Fitting a nanobody to the helices and loops of an EF-hand protein

A site that mixes greasy helical surface with acidic loops poses a double problem: the binder must shield hydrocarbon from water while supplying partners for the polar groups it covers. Here that site belonged to an EF-hand domain-containing protein from Euteleostomi, and the binder was a nanobody. Nothing below was measured; structures and binding effects alike are computed predictions.

Target sequence: MSSVNRKLIQALAETISKQVKHFNKTEVECLIRGFNYLVEQNISKNTAGGLDRGRFRSILHDMFGMTDYMIMDGVFRTFDKDNDGSVSVKEWIEGLSVFLRGTLEEKIKCKLSTLLPDSYT

Starting nanobody: QVQLQESGGGLVQPGGSLRLSCAASGRISSNSFMSWFRQAPGKEREFVATATLSDGSTFYADSVQGRFTVSRDNAKNTVYLQMNSLKPEDTAVYYCAILSDRYVTEEYAYWGQGTQVTVSS

In silico complex, binder last:
Amino acid sequence: MSSVNRKLIQALAETISKQVKHFNKTEVECLIRGFNYLVEQNISKNTAGGLDRGRFRSILHDMFGMTDYMIMDGVFRTFDKDNDGSVSVKEWIEGLSVFLRGTLEEKIKCKLSTLLPDSYT
Amino acid sequence: QVQLQESGGGLVQPGGSLRLSCAASGRISSNSFMSWFRQAPGKEREFVATATLSDGSTFYADSVQGRFTVSRDNAKNTVYLQMNSLKPEDTAVYYCAILSDRYVTEEYAYWGQGTQVTVSS
């Protein structure tokens, strides 16, 4: 990850961490890096970025073990607050703040950050 | 789609002040962040300051904390960087940027053309 990209993430994390519950700046930095990694896996097909419904379903299935498409789409709708069909980085972090509660929160934050290859840190 | 134009750069003596402006045109997401970066000759572009468009919160790099102030004028779609107590090490091209909320990378950000600031000892 370039030094400019790292600084962009740090700046954004400072701002988002003031606006969301349950995550401090360092945790938000990790979540932004995780979001970027998830977007990158589909960027050739979705050059606008964000997490579309199909990509979001795959994430819920692969990382959280969900299998019911109606439930997964319901979760997607709670994340996609502006209903544009794509989850932004802030929507992702806000949705995780609501979706992930209690002591499990720290384990999920660490797991999302460890999806990054060493070259991203 | 979004175009950024910096202005207000110039030559100033150490200890002096300058005020940079960044005028944005085009459609800007309410979740976007307007940031200032700078690049000195032979160095990588580095973060200076950011302002959120939604609530006006600010964040500064350690090297400029207490000397620089970022502010915005929503009516003019403009962000300002007030630079006080300038030092020769502040000499750089200063860039305004709007971060993408879909993929947080240098390549997905909107960048201005830059404005030169020279602090001559």

Numbering is sequential along each chain and follows no antibody scheme. Every replacement was made in the nanobody, and each trial was compared with the best design so far, called the reference.

Trial 1 combined p.Arg102Tyr and p.Tyr103Met in CDR3. Arg102 lay against the target's Gly49 and Gly50 and formed a salt bridge with its Asp84, while Tyr103 covered target Asn36, Val39, Glu40 and Ile43. Predicted binding was greatly diminished, and the pair was discarded. No reliable pose emerged, perhaps because neighbouring anchors were disturbed together.

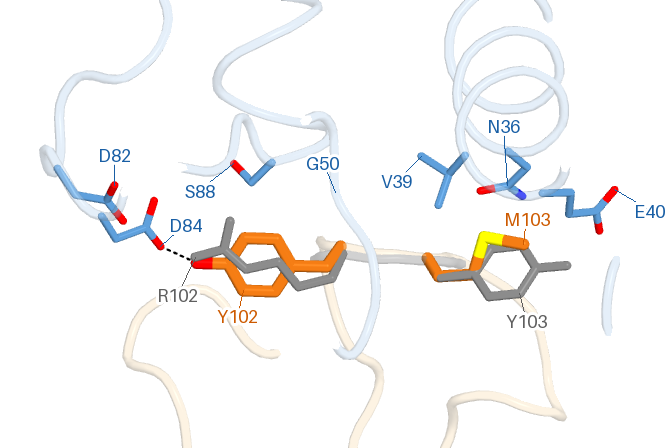
The replacements p.Arg102Tyr and p.Tyr103Met near target Glu40, Gly50 and Asp84, with old side chains gray, new ones orange and target residues blue. These views use one predicted model apiece and draw its polar contacts as dashes; only those that persist from model to model count as bonds in the text.

Trial 2 paired p.Arg102Val with p.Tyr108Met, exchanging the same arginine and a CDR3 tyrosine that rested on target Ile43 and Thr47 and hydrogen-bonded to the latter's backbone. Computed affinity stood far below that of the reference. The variant could not be placed with confidence. Valine cannot form the salt bridge and methionine lacks the hydroxyl, so either loss may have mattered.

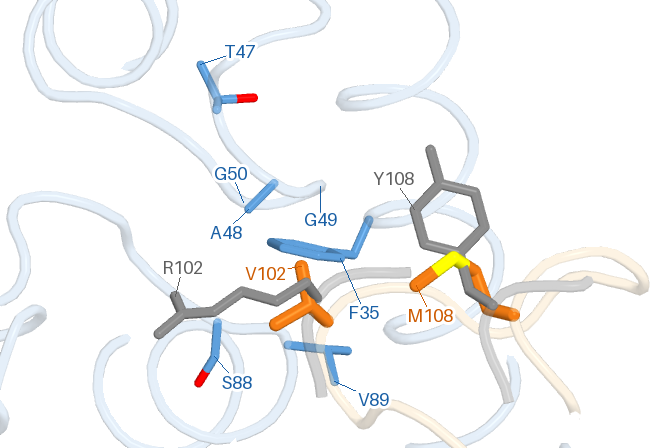
The replacements p.Arg102Val and p.Tyr108Met with target Thr47, Gly49, Gly50 and Ser88.

Trial 3 made p.Asn31Arg in CDR1, where the asparagine only grazed target Lys90. The model estimated that this weakened binding. Arg31 bridged to target Asp84, and binder Asp55 to target Lys90, but binder Phe37 and Thr52 lost their packing on target Leu8 and Thr15. The new ion pairs may not have repaid that loss, particularly as Asp84 already had a partner.

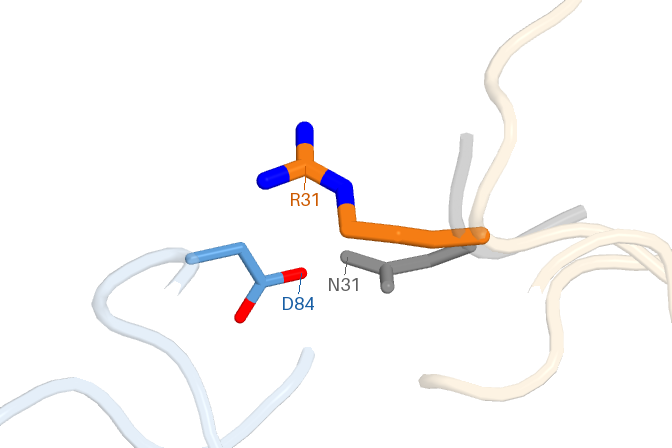
The replacement p.Asn31Arg beside target Asp84, with the old binder laid onto the new pose.

Trial 4 introduced p.Phe59Arg and p.Asp101Asn. Phe59, in CDR2, leaned on target Glu14; Asp101, in CDR3, met target Ser88 and paired backbone to backbone with target Val89. The variant was dropped, being predicted to bind far worse. Without a trustworthy pose, the contacts offered no explanation.

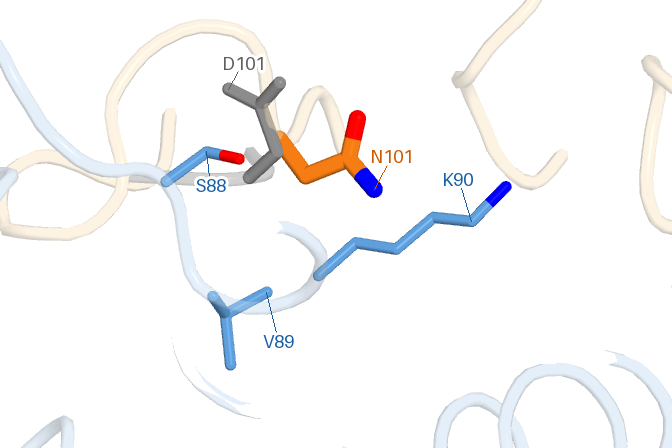
The replacement p.Asp101Asn near target Ser88, Val89 and Lys90, with the variant laid onto the earlier design's pose.

Trial 5 examined p.Leu99Ile and p.Arg102Lys, at the CDR3 leucine touching target Leu8 and the arginine bridging to target Asp84. Predicted binding was enhanced, and this became the reference. Ile99 still met Leu8. Lys102 kept the salt bridge and the backbone bond to target Gly50, added packing on target Ser88, and hydrogen-bonded to the backbone of target Ser86. Similar chemistry in a different shape probably fitted better, though neither replacement could be credited alone.

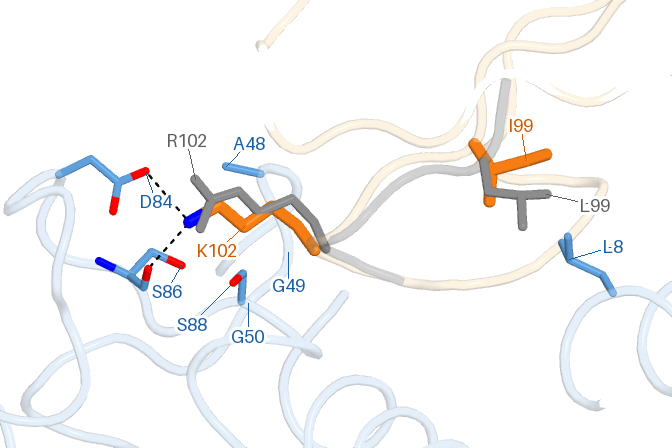
The replacements p.Arg102Lys and p.Leu99Ile with target Leu8, Gly50, Asp84, Ser86 and Ser88.

Trial 6 applied p.Lys102Tyr to the lysine now spanning the target's Gly50 and Asp84 loops. Modelled affinity fell below that of the reference. Tyrosine lay along both loops but offered Asp84 only a hydrogen bond, and binder Val104 lost contact with target Val89. This suggested that broader packing could not substitute for positive charge here.

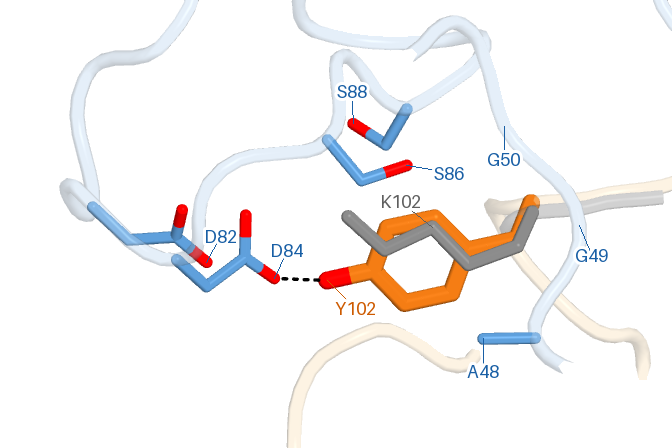
The replacement p.Lys102Tyr among target Gly49, Gly50, Asp84, Ser86 and Ser88.

Trial 7 joined p.Ser54Asp, at a CDR2 serine that brushed target Lys90, to p.Lys102Thr, at the partner of target Asp84. The model estimated a large loss of binding. It found no convincing pose; a short, neutral threonine would plausibly leave Asp84 unpaired, although the new aspartate may have contributed.

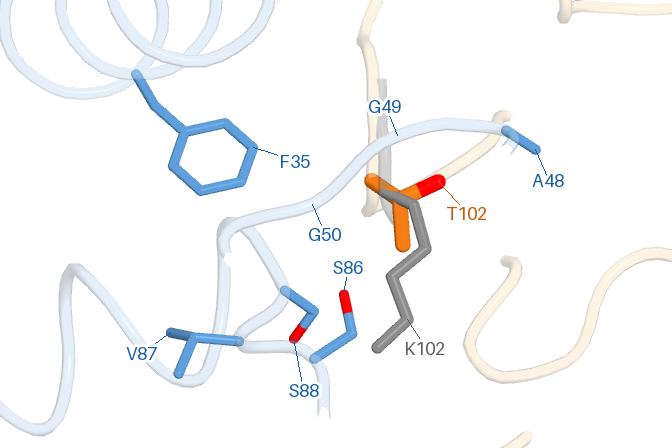
The replacement p.Lys102Thr with target Gly49, Gly50, Ser86 and Ser88.

Trial 8 tested p.Tyr103Lys, where the ring covered the target helix from Asn36 to Ile43 and hydrogen-bonded to its Glu40. This variant was set aside as a weaker predicted binder. Lysine formed a salt bridge with Glu40 but gave up the rest of that helix, and the ion pair apparently did not compensate.

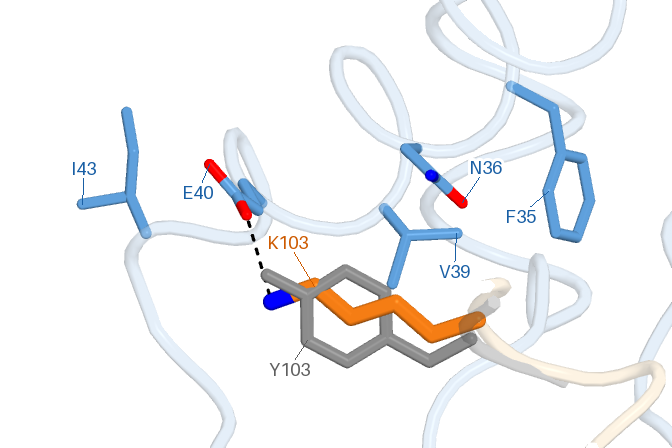
The replacement p.Tyr103Lys beside target Asn36, Val39, Glu40 and Ile43.

Trial 9 examined p.Val104His and p.Thr105Leu in CDR3. Val104 sat among target Leu12, Ile32 and Val89, whereas Thr105 scarcely reached target Asn5 and Asn36. Predicted binding was sharply reduced. No dependable pose resulted. A larger, polar histidine may suit that hydrophobic recess poorly, but its effect was not isolated.

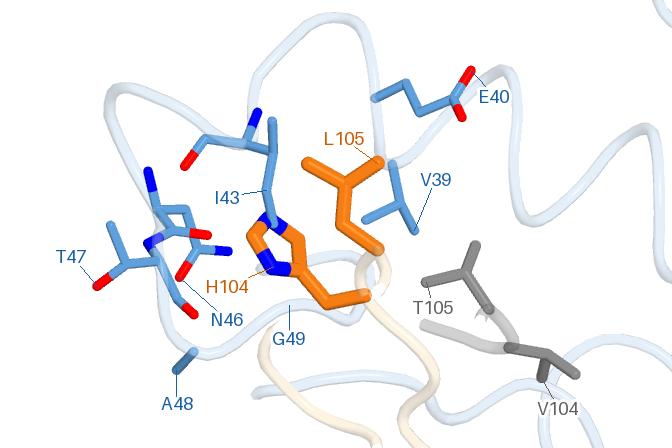
The replacements p.Val104His and p.Thr105Leu with target Val39, Glu40, Ile43 and Thr47, the variant laid onto the earlier design's pose.

Trial 10 combined p.Ser57Met, at a CDR2 serine hydrogen-bonded to target Gln19, with p.Tyr103Arg, at the ring covering the target's Glu40 helix. Computed affinity stood about level with that of the reference, which was retained. Arg103 bridged to Glu40 and touched target Val39, while Met57 lay against target Lys18 and Gln19. Arginine may have replaced the ring tolerably, or new packing elsewhere may have offset a loss.

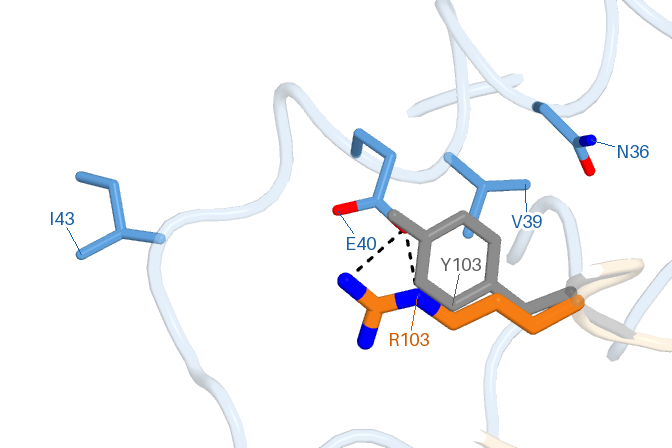
The replacement p.Tyr103Arg beside target Asn36, Val39, Glu40 and Ile43.

Trial 11 reversed a CDR3 charge with p.Glu106Lys. The glutamate hydrogen-bonded to the target's Ser2, touched its Val4 and made a backbone bond with its Asn5. The model estimated essentially unchanged binding, so the reference stayed. Lysine lost the Ser2 bond but kept the other contacts, suggesting that the sign of the charge mattered little.

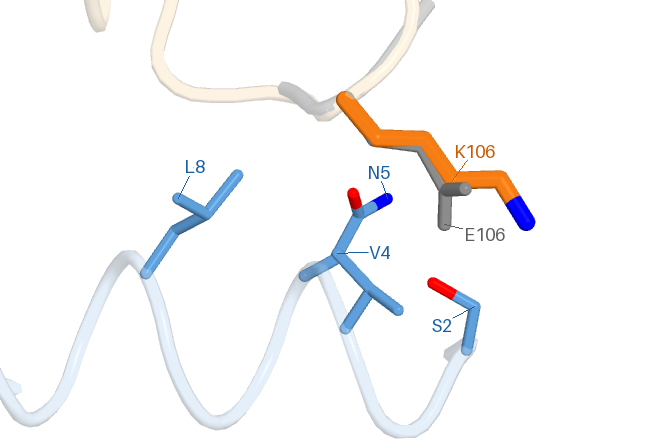
The replacement p.Glu106Lys near target Ser2, Val4, Asn5 and Leu8.

Trial 12 made p.Val104Pro, at the valine nestled among target Leu12, Ile32 and Val89. The variant was kept as the new reference, being predicted to bind better. Proline traded Ile32 for packing on target Phe35 and Asn36 and preserved the backbone bond to Asn36. Binder Glu107 gained a hydrogen bond to target Asn5, while binder Tyr103 lost its bond to target Glu40. The compact ring probably suited the recess and may have stiffened CDR3 in a useful shape.

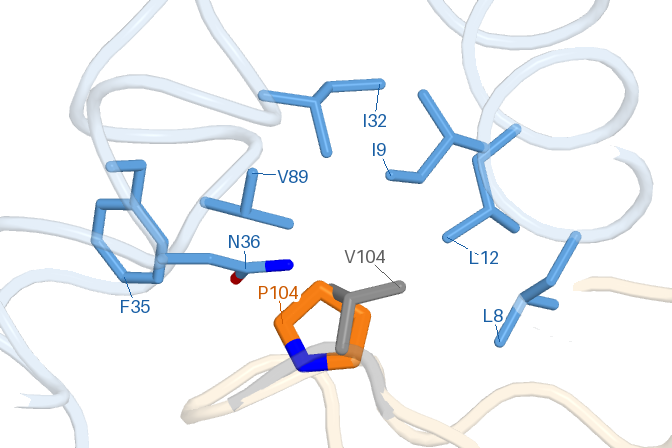
The replacement p.Val104Pro among target Leu12, Ile32, Phe35, Asn36 and Val89.

Trial 13 examined p.Phe59Leu and p.Lys102Arg. Phe59 now covered target Ala11 and Glu14, and Lys102 still paired with target Asp84. Predicted binding was diminished. Arginine added a salt bridge to target Asp82, but Leu59 left Ala11 for target Lys18, and binder Glu44 and Glu106 lost contacts at the target's N terminus. Either replacement could have been responsible; an extra ion pair was evidently no guarantee of a gain.

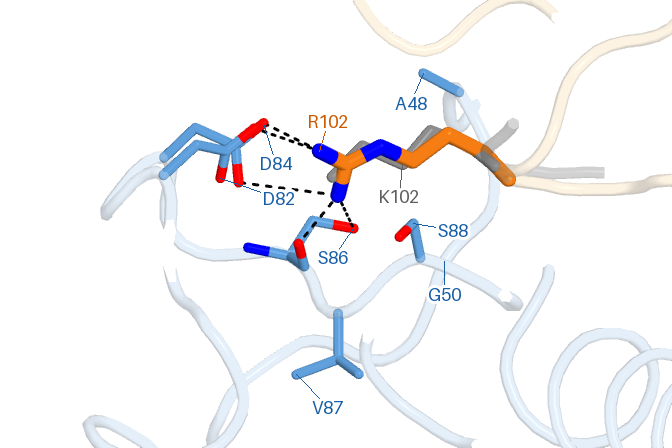
The replacement p.Lys102Arg with target Gly50, Asp82, Asp84 and Ser86.

Trial 14 paired p.Ser35Arg, at a CDR1 serine just reaching target Leu8, with p.Tyr108Gln, at the ring resting on target Ile43. Modelled affinity lay far below that of the reference. Arg35 met target Ala11, Leu12 and Thr15, but Gln108 held no stable contact, and hydrogen bonds to target Ser3, Gln19 and Asp82 disappeared. The bulky arginine may have shifted the nanobody just as the tyrosine's support was removed.

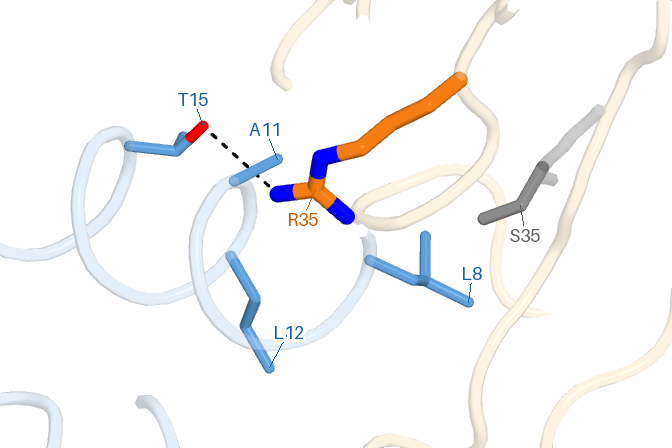
The replacement p.Ser35Arg beside target Leu8, Ala11, Leu12 and Thr15.

Trial 15 combined p.Asn31Arg and p.Glu106Val. Asn31 by now hydrogen-bonded to target Asp82, and Glu106 contacted target Ser2, Val4 and Asn5. The model estimated stronger binding, and both were carried forward. Arg31 formed a salt bridge with Asp82, Val106 packed against Asn5 while keeping its backbone bond, and binder Tyr103 regained its bond to target Glu40. Unlike in trial 3, Arg31 had an aspartate of its own, which may explain the difference, although the valine could equally have supplied the gain.

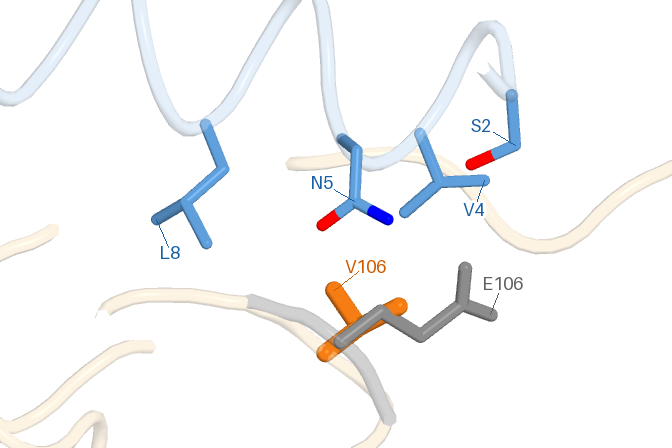
The replacement p.Glu106Val near target Ser2, Val4, Asn5 and Leu8.

Trial 16 introduced p.Phe33Arg and p.Tyr108Leu. Phe33, in CDR1, touched target Leu12; Tyr108 lay on target Ile43 and bonded to the backbone of target Thr47. The variant was rejected, with much weaker predicted binding. Arg33 still reached Leu12, but Leu108 only skimmed target Thr47 and Ala48. Charge against a greasy surface and loss of the tyrosine were both plausible costs.

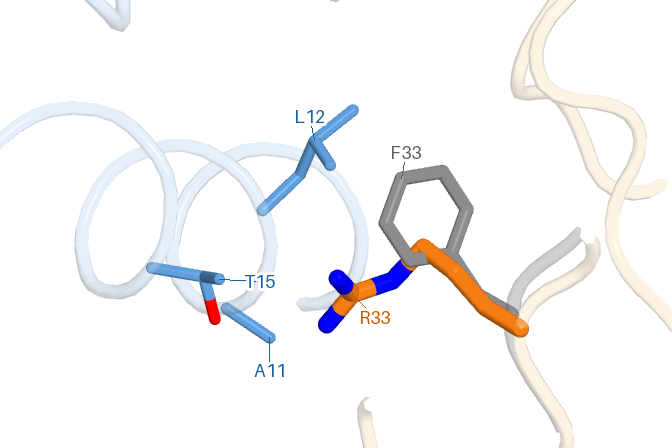
The replacement p.Phe33Arg beside target Ala11, Leu12 and Thr15.

Trial 17 examined p.Ser57Thr, at a serine now only loosely touching target Thr15 and Gln19. Predicted binding was essentially unaffected, and the replacement was not kept. Threonine packed against Thr15 and hydrogen-bonded to Gln19, and binder Thr58 gained a backbone bond with target Lys18. Such polar contacts may do little more than replace bonds to water.

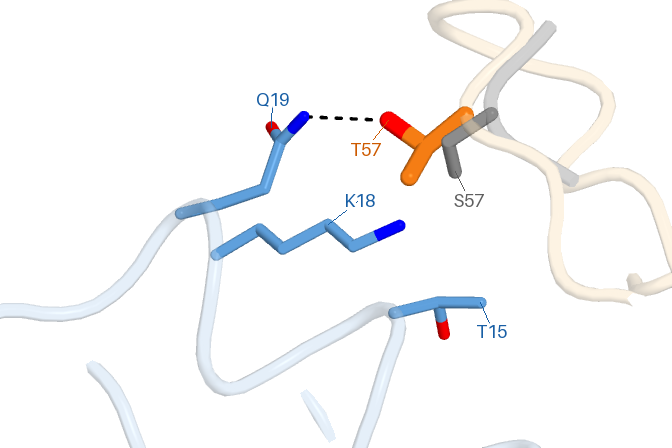
The replacement p.Ser57Thr with target Thr15, Lys18 and Gln19.

The best design overall came from trial 15 and carried p.Asn31Arg, p.Leu99Ile, p.Arg102Lys, p.Val104Pro and p.Glu106Val. It was predicted to bind far better than the start, with a confidently modelled interface.

Final nanobody: QVQLQESGGGLVQPGGSLRLSCAASGRISSRSFMSWFRQAPGKEREFVATATLSDGSTFYADSVQGRFTVSRDNAKNTVYLQMNSLKPEDTAVYYCAIISDKYPTVEYAYWGQGTQVTVSS

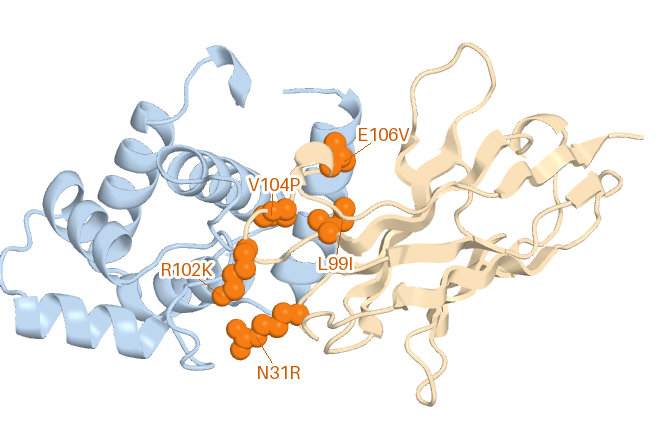
The whole final complex, with the target pale blue, the binder pale orange and side chains that differ from the start as orange spheres.

The predictions favored an interface carried by the nanobody's CDR3. They preferred a long cation at 102, lysine in the best design, reaching target Asp84; tyrosine at 103 across the target's Glu40 helix; and a compact nonpolar residue at 104, best of all proline, against target Leu12, Phe35 and Val89. The favored designs also kept an aliphatic residue at 99, phenylalanines at 33 and 59, aspartate at 101 and tyrosine at 108, though these were only ever changed in pairs. Arginine at 31 was favored only when it met target Asp82 and came with binder Val106, while positions 57 and 106 appeared tolerant. The predictions argued against neutralizing 102, putting bulky polar side chains beside target Leu12, and trading broad aromatic packing for a lone salt bridge.